Biochemist: Which surface does this nanobody cover on its target, a putative LysR-type transcriptional regulator from Shigella?

The target sequence is: MLNSWPLAKDLQVLVEIVHSGSFSAAAATLGQTPAFVTKRIQILENTLATTLLNRSARGVVLTESGQRCYEHALEILTQYQRLVDDVTQIKRARRG

The starting nanobody is: EVQLVESGGGLVQAGGSLRLSCVASGITFDDGAMAWYRQPPGNERDWVATILKDFTYYADSVKGRFTVSRDNAKNTLYLQMNSLEPEDTATYYCWDYRNSIWGQGTLVTVSS

The two are predicted to dock like this:
Amino acid sequence: MLNSWPLAKDLQVLVEIVHSGSFSAAAATLGQTPAFVTKRIQILENTLATTLLNRSARGVVLTESGQRCYEHALEILTQYQRLVDDVTQIKRARRG
Amino acid sequence: EVQLVESGGGLVQAGGSLRLSCVASGITFDDGAMAWYRQPPGNERDWVATILKDFTYYADSVKGRFTVSRDNAKNTLYLQMNSLEPEDTATYYCWDYRNSIWGQGTLVTVSS
Repeated sequence: MLNSWPLAKDLQVLVEIVHSGSFSAAAATLGQTPAFVTKRIQILENTLATTLLNRSARGVVLTESGQRCYEHALEILTQYQRLVDDVTQIKRARRG
Repeated sequence: EVQLVESGGGLVQAGGSLRLSCVASGITFDDGAMAWYRQPPGNERDWVATILKDFTYYADSVKGRFTVSRDNAKNTLYLQMNSLEPEDTATYYCWDYRNSIWGQGTLVTVSS
């Protein structure tokens, strides 16, 4: 049993690292420092009690757990966006 | 042996369209995540789009212009690219997250 749930923000950090291929590029996209991004990934890995990413000379590499986490993160963040869209869309669509 | 082969690249004028294909052999596509990445000349690979199940995800720079899709019966991943800009010039690669393999790449050149 996890002591706490992964934060949606930390899943977003993981996704951005995967997509941009580096911690510094992900930090730039998120408007954050590389130190911030590193810390959030450490917290996420501690929360899940597993390593999700390894650094190598070729950049960032997902572990097997990291690949599964990436897939789940995409689904979770999609539902998060649907919540936002649904709640705010009510105000725009009430004309019917 | 497991292979991904991209095709459909070429030279196109700005504002034009191309459709890229990525055909897999040695594996069967399922609902797992697959992606398109691109490598502009002299730069690192950038993420373009991911498909997972029936959901699609796009980099901000291509959102609204590119569409990723796949046909599991044909073991083929597609990227429809519309309203192409010179900044889209790159070698495009498909990526299978679960099998951790890249394709060979297909070059797209967008002239102004």

Structural biologist: A mostly helical patch, including target Tyr70, Glu71, Leu74 and Glu75, with Val18 and His19 alongside. All structures and binding effects here are computed, not measured. Numbering runs sequentially along each chain rather than following an antibody scheme, and mutated residues always belong to the binder.

Biochemist: The first step puts arginine in place of Tyr57 in CDR2 and aspartate in place of Ser100 in CDR3. What happens?

Structural biologist: Tyr57 rests against target Leu74, while Ser100 has no steady partner. The variant is predicted to bind far worse, with no reliable placement on the target. A charge may suit that nonpolar leucine poorly.

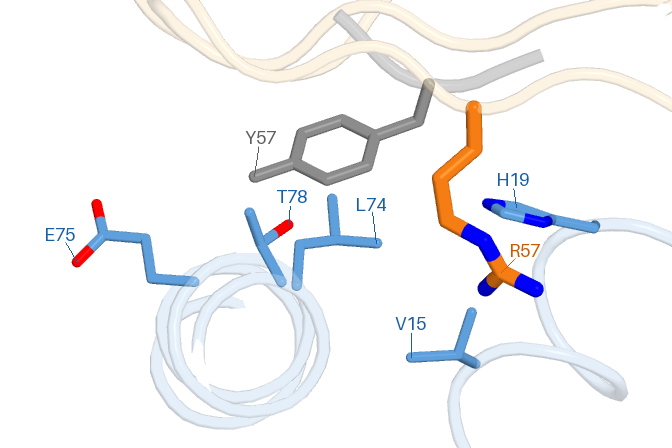
Arginine (orange) in place of Tyr57 (gray), with target residues including Leu74 and Thr78 (blue). Throughout, dashed lines are the polar contacts of just the one model drawn; only those that persist from model to model count as bonds in the text.

Biochemist: What about alanine in place of Leu52, tyrosine in place of both Lys53 and Phe55, and glutamate in place of Tyr57?

Structural biologist: In CDR2, Leu52 touches target Glu71 and Glu75, Lys53 forms a salt bridge with Glu75, and Phe55 lacks a steady contact. These mutations are predicted to destabilize the complex severely, leaving its geometry uncertain. A more negative loop probably disagrees with those glutamates.

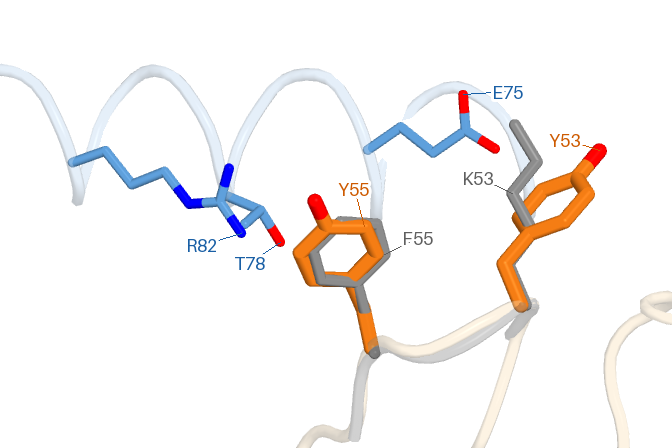
Tyrosines in place of Lys53 and Phe55, with target Glu75, Thr78 and Arg82.

Biochemist: And phenylalanine in place of Leu52, with asparagine in place of Tyr97?

Structural biologist: Tyr97, in CDR3, lies against target Val18 and Tyr70, hydrogen bonding to the latter. The pair is predicted to bind far better and becomes the parent sequence. Phe52 covers target Glu71 and Leu74. Asn97 touches target Tyr70 and hydrogen bonds with Gln67 and Glu71. Binder Trp95 now meets Tyr70, and binder Tyr57 bonds to the Leu74 backbone. A compact amide, both donor and acceptor, seems suited to these polar partners, though neither mutation is tested alone.

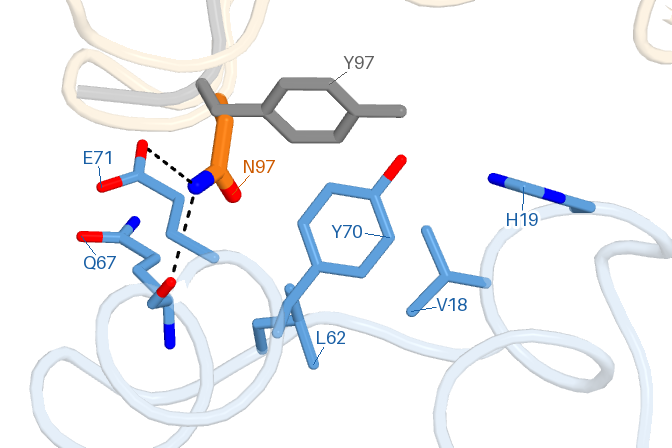
Asparagine in place of Tyr97, with target Gln67, Tyr70 and Glu71.

Biochemist: Next come phenylalanine in place of Gly32, tyrosine in place of Phe52, aspartate in place of Asn97 and proline in place of Ser100.

Structural biologist: Gly32, in CDR1, grazes target Glu71, and Ser100 brushes target Val61 and Gln67. This is predicted to bind much worse, without a convincing arrangement. Aspartate may repel Glu71 where asparagine donates a hydrogen bond.

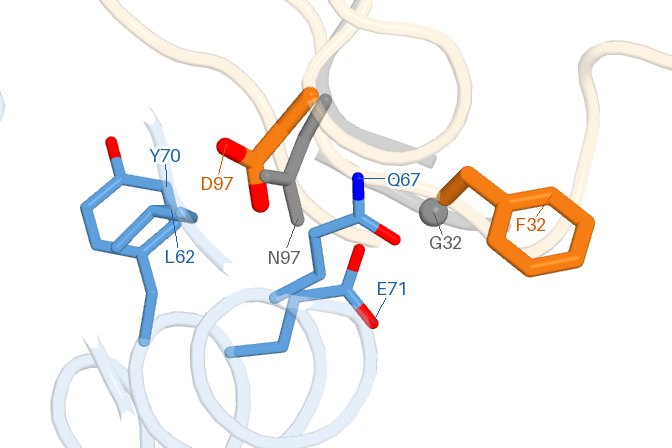
Aspartate in place of Asn97 and phenylalanine in place of Gly32, with target Gln67 and Glu71.

Biochemist: How about leucine in place of Thr50, threonine in place of Tyr57, lysine in place of Arg98 and valine in place of Ser100?

Structural biologist: Thr50 hydrogen bonds to target Tyr70, Tyr57 to target Leu74 and Thr78, and Arg98 forms a salt bridge with target Glu71. The set is predicted to destabilize the complex greatly. No dependable structure emerges, perhaps because several anchors change together.

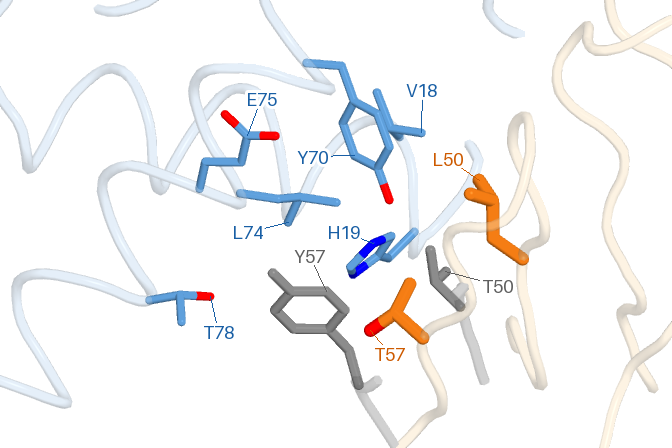
Threonine in place of Tyr57 and leucine in place of Thr50, with target Tyr70 and Leu74.

Biochemist: Isoleucine in place of Ala33, with leucine in place of Phe52?

Structural biologist: Ala33 nestles against target Tyr70 and Glu71, its backbone bonding to Glu71. The variant is predicted to bind far worse and cannot be placed confidently. A branched side chain may crowd that close approach.

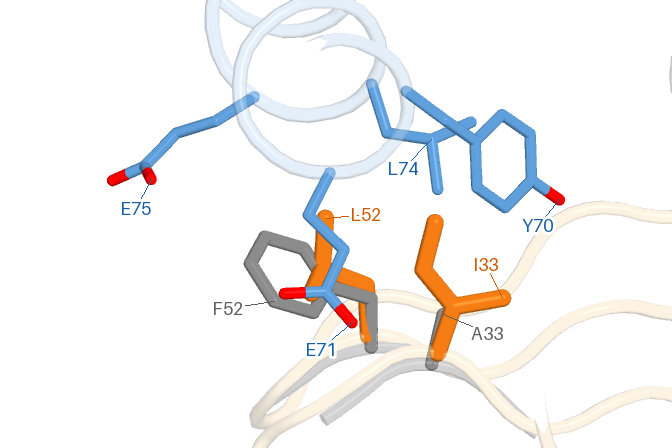
Isoleucine in place of Ala33 and leucine in place of Phe52, with target Tyr70 and Glu71.

Biochemist: Asparagine in place of Ala33, with alanine in place of Asn97?

Structural biologist: Both original residues contact target Tyr70 and Glu71. Replacing them is predicted to destabilize the complex sharply. The new contacts are uncertain, but losing the amide at 97 plausibly contributes.

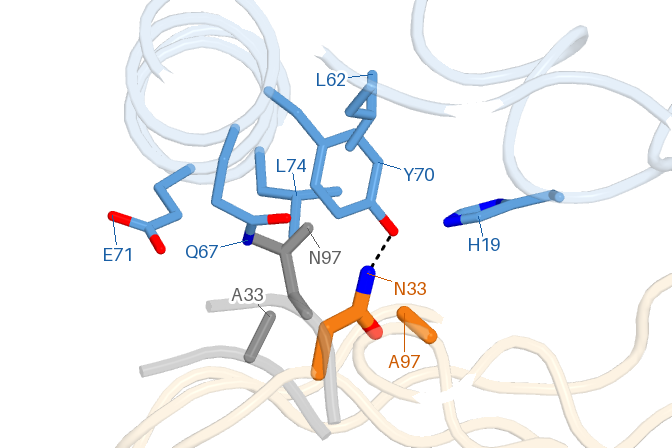
Asparagine in place of Ala33 and alanine in place of Asn97, with target Gln67, Tyr70 and Glu71.

Biochemist: Consider leucine in place of Gly32, threonine in place of Phe52, phenylalanine in place of Tyr57 and lysine in place of Arg98.

Structural biologist: All but Tyr57 border target Glu71. This design is predicted to bind much worse. The nanobody shifts, Thr52 misses target Leu74, and Lys98 only skims target Gln67. The salt bridges from binder positions 53 and 98 both disappear, a likely cost.

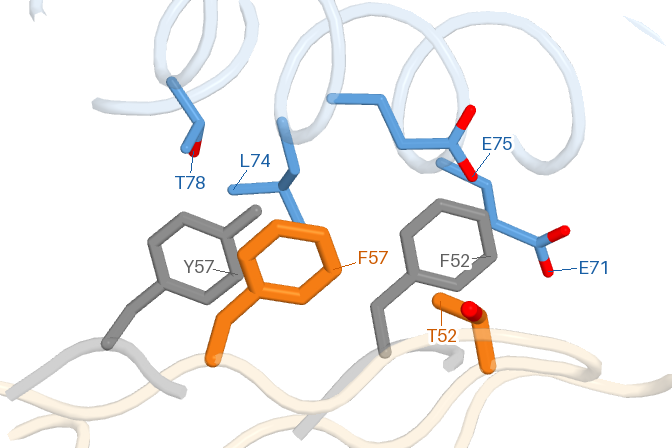
Phenylalanine in place of Tyr57 and threonine in place of Phe52, with target Glu71 and Leu74.

Biochemist: What of threonine in place of Met34, serine in place of Phe52, leucine in place of Phe55 and tyrosine in place of Asn97?

Structural biologist: Met34 has no regular partner, while the parent's Phe55 leans on target Glu75 and Thr78. The combination is predicted to bind worse. Tyr97 reaches target Val18, Leu62 and Tyr70 but lacks the Glu71 bond, and Ser52 scarcely reaches Glu71. Either loss could matter.

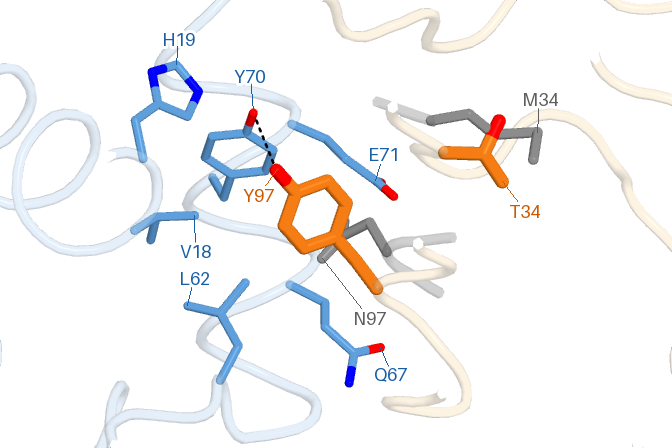
Tyrosine in place of Asn97 and threonine in place of Met34, with target Val18, Leu62 and Tyr70.

Biochemist: Tyrosine in place of Phe52, with serine in place of Asn97?

Structural biologist: The parent residues both touch target Glu71. This step is predicted to destabilize the complex. Tyr52 trades target Leu74 for Glu75, and Ser97 keeps only its backbone bond to target Gln67, suggesting serine is too short.

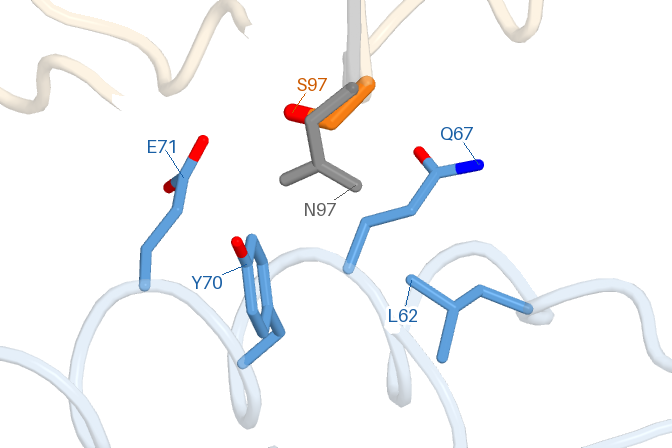
Serine in place of Asn97, with target Gln67, Tyr70 and Glu71.

Biochemist: Now serine in place of Ala33, histidine in place of Phe52, leucine in place of Lys53 and phenylalanine in place of Tyr57.

Structural biologist: These positions line the target helix from Tyr70 to Thr78. The result is predicted to bind worse. His52 gains a hydrogen bond to target Glu75, perhaps too little to offset the lost Lys53 salt bridge and reduced packing around Tyr70.

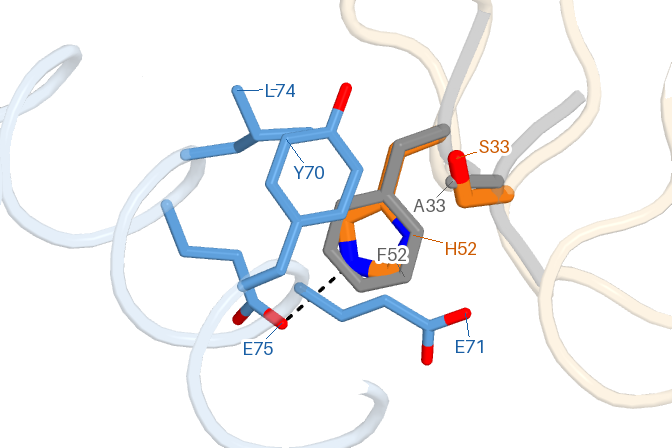
Histidine in place of Phe52 and serine in place of Ala33, with target Glu71 and Glu75.

Biochemist: Methionine in place of Gly32, with alanine in place of Arg98?

Structural biologist: Gly32 grazes target Glu71, whereas Arg98 pairs with its charge. The mutations are predicted to destabilize the complex greatly. Met32 adds little contact and Ala98 merely brushes target Gln67, so the missing salt bridge is the likelier cause.

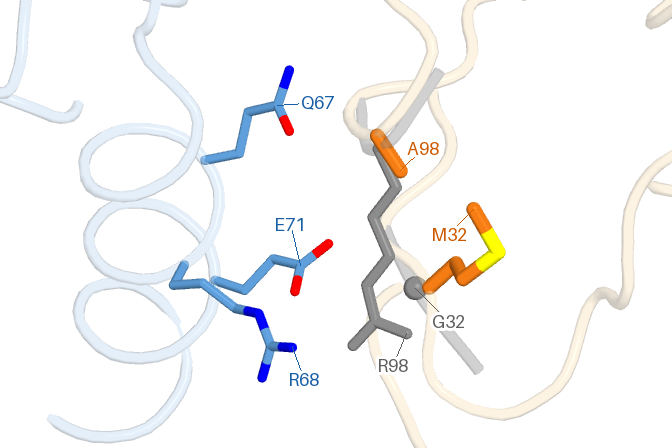
Alanine in place of Arg98 and methionine in place of Gly32, with target Gln67 and Glu71.

Biochemist: Glycine in place of Tyr57, with alanine in place of Ser100?

Structural biologist: Tyr57 covers target Leu74, while Ser100 is peripheral. This variant is predicted to bind far worse, with no trustworthy orientation. Glycine presumably leaves that leucine exposed.

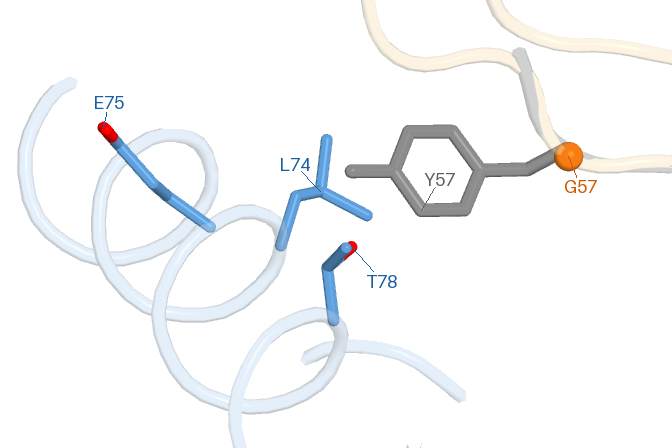
Glycine in place of Tyr57, with target Leu74, Glu75 and Thr78.

Biochemist: And tyrosine in place of Gly32, valine in place of Ala33, asparagine in place of Lys53 and phenylalanine in place of Tyr57?

Structural biologist: The first two adjoin target Glu71, and the others hold Glu75 and Leu74. Together the mutations are predicted to destabilize the complex severely. Without a credible structure, crowding in CDR1 and the lost charge remain guesses.

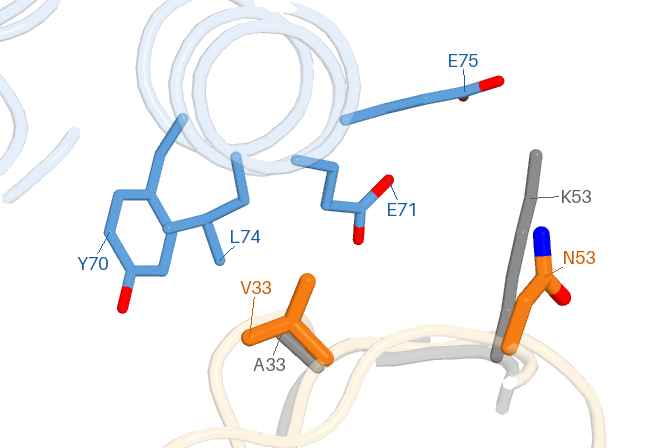
Valine in place of Ala33 and asparagine in place of Lys53, with target Glu71 and Glu75.

Biochemist: Then alanine in place of Thr50, methionine in place of Phe52, glycine in place of Tyr57 and tyrosine in place of Arg98?

Structural biologist: The originals engage target Tyr70, Glu71, Leu74 and Thr78. The nanobody is predicted to bind much worse and finds no clear position, probably because it gives up both packing and polar bonds.

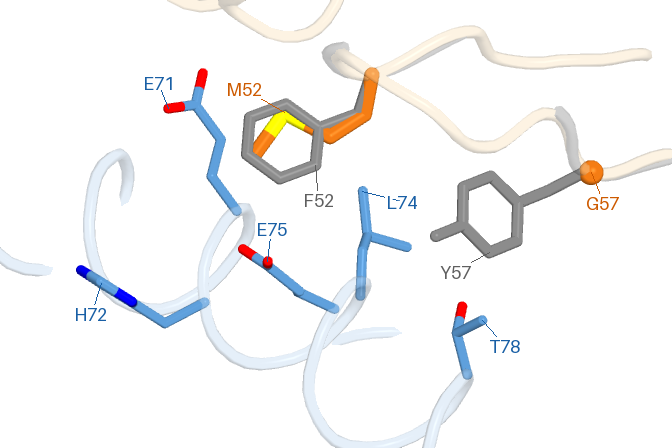
Methionine in place of Phe52 and glycine in place of Tyr57, with target Glu71 and Leu74.

Biochemist: Lysine in place of Phe55, with methionine in place of Arg98?

Structural biologist: Phe55 meets target Glu75 and Thr78, and Arg98 holds Glu71. This pair is predicted to destabilize the complex sharply. The binder moves, Lys55 finds no steady partner, and Met98 just reaches target Arg68. Losing both holds likely explains it.

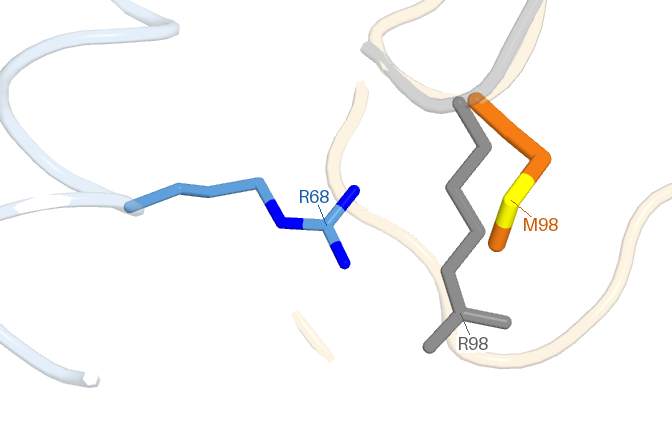
Methionine in place of Arg98, with target Arg68.

Biochemist: What about glutamate in place of Asp54, leucine in place of both Phe55 and Tyr57, and arginine in place of Asn99?

Structural biologist: The two rings cover target Leu74, Glu75 and Thr78, while Asp54 and Asn99 lack steady contacts. This step is predicted to stabilize the complex and gives the new parent sequence. The leucines preserve that packing without Tyr57's hydrogen bonds, and Glu54 and Arg99 remain unengaged. Nonpolar coverage apparently suffices, but the contacts do not explain the gain.

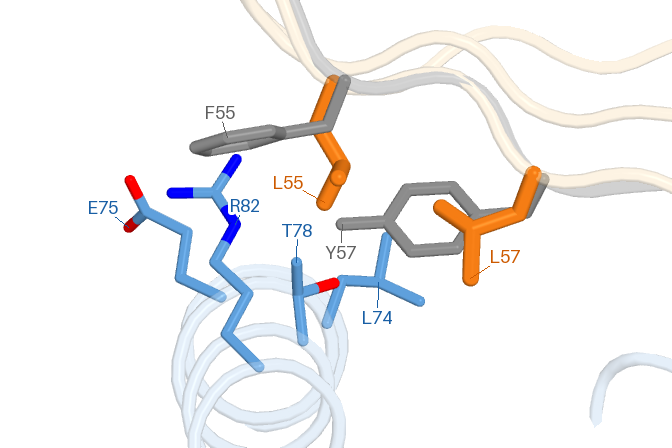
Leucines in place of Phe55 and Tyr57, with target Leu74, Glu75 and Thr78.

Biochemist: Histidine in place of both Ala33 and Arg98, threonine in place of Phe52 and glutamine in place of Leu55?

Structural biologist: The first three surround target Glu71, and Leu55 touches target Glu75 and Thr78. The variant is predicted to bind far worse, its placement unresolved. Disrupting the cluster around Glu71 is a plausible cause.

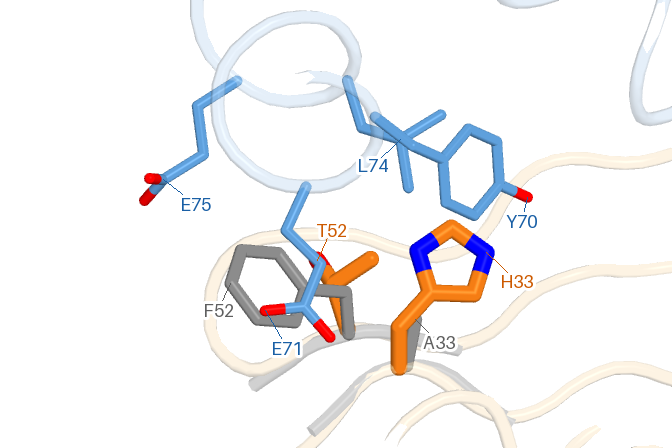
Histidine in place of Ala33 and threonine in place of Phe52, with target Tyr70 and Glu71.

Biochemist: Leucine in place of Asn97, with asparagine in place of Ser100?

Structural biologist: Asn97 bonds to target Gln67 and Glu71, while Ser100 skims target Val61 and Gln67. This is predicted to bind worse. Leu97 packs in the same place without those hydrogen bonds, and Asn100 stays marginal, suggesting that filling the space is not enough.

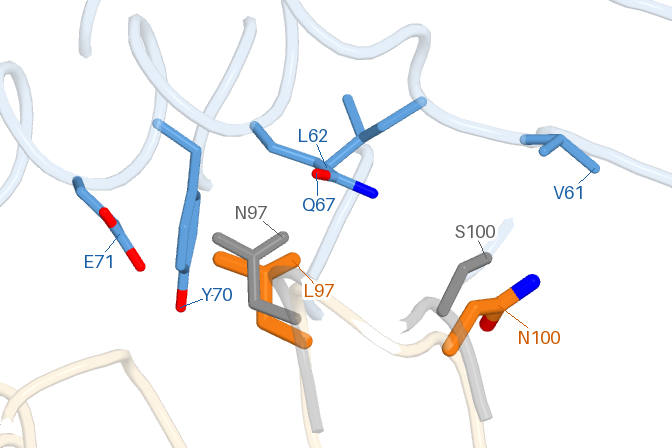
Leucine in place of Asn97 and asparagine in place of Ser100, with target Val61, Gln67 and Glu71.

Biochemist: Which design is best overall?

Structural biologist: The one carrying Phe52, Glu54, Leu55, Leu57, Asn97 and Arg99, predicted to bind far better than the start: EVQLVESGGGLVQAGGSLRLSCVASGITFDDGAMAWYRQPPGNERDWVATIFKELTLYADSVKGRFTVSRDNAKNTLYLQMNSLEPEDTATYYCWDNRRSIWGQGTLVTVSS

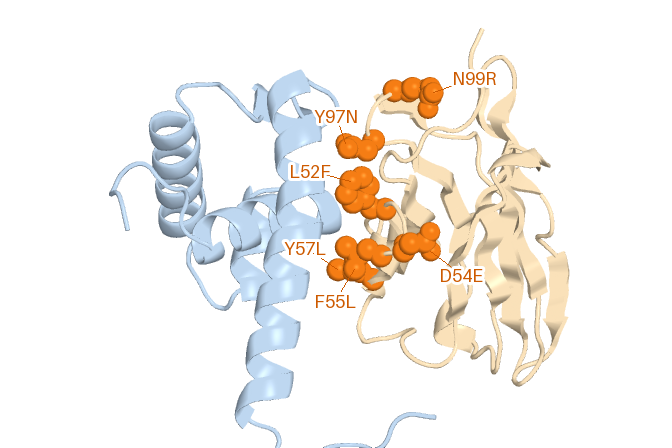
The final complex, with the target pale blue, the binder pale orange and changed side chains as orange spheres.

Biochemist: So what does this target want from a binder?

Structural biologist: The predictions favor surrounding target Glu71 with a small Ala33, an aromatic Phe52, the amide of Asn97 and a positive Arg98. Binder Lys53 answers target Glu75, binder Thr50 and Trp95 hold target Tyr70, and framework Tyr37 and Trp47 cover target Val18 and His19. Leucines at binder positions 55 and 57 suffice against target Leu74, Glu75 and Thr78.

They disfavor enlarging binder residue 32 or 33, removing either salt bridge, replacing Asn97, or putting small or charged residues at 57. Since every step combines mutations, these individual preferences remain inferences.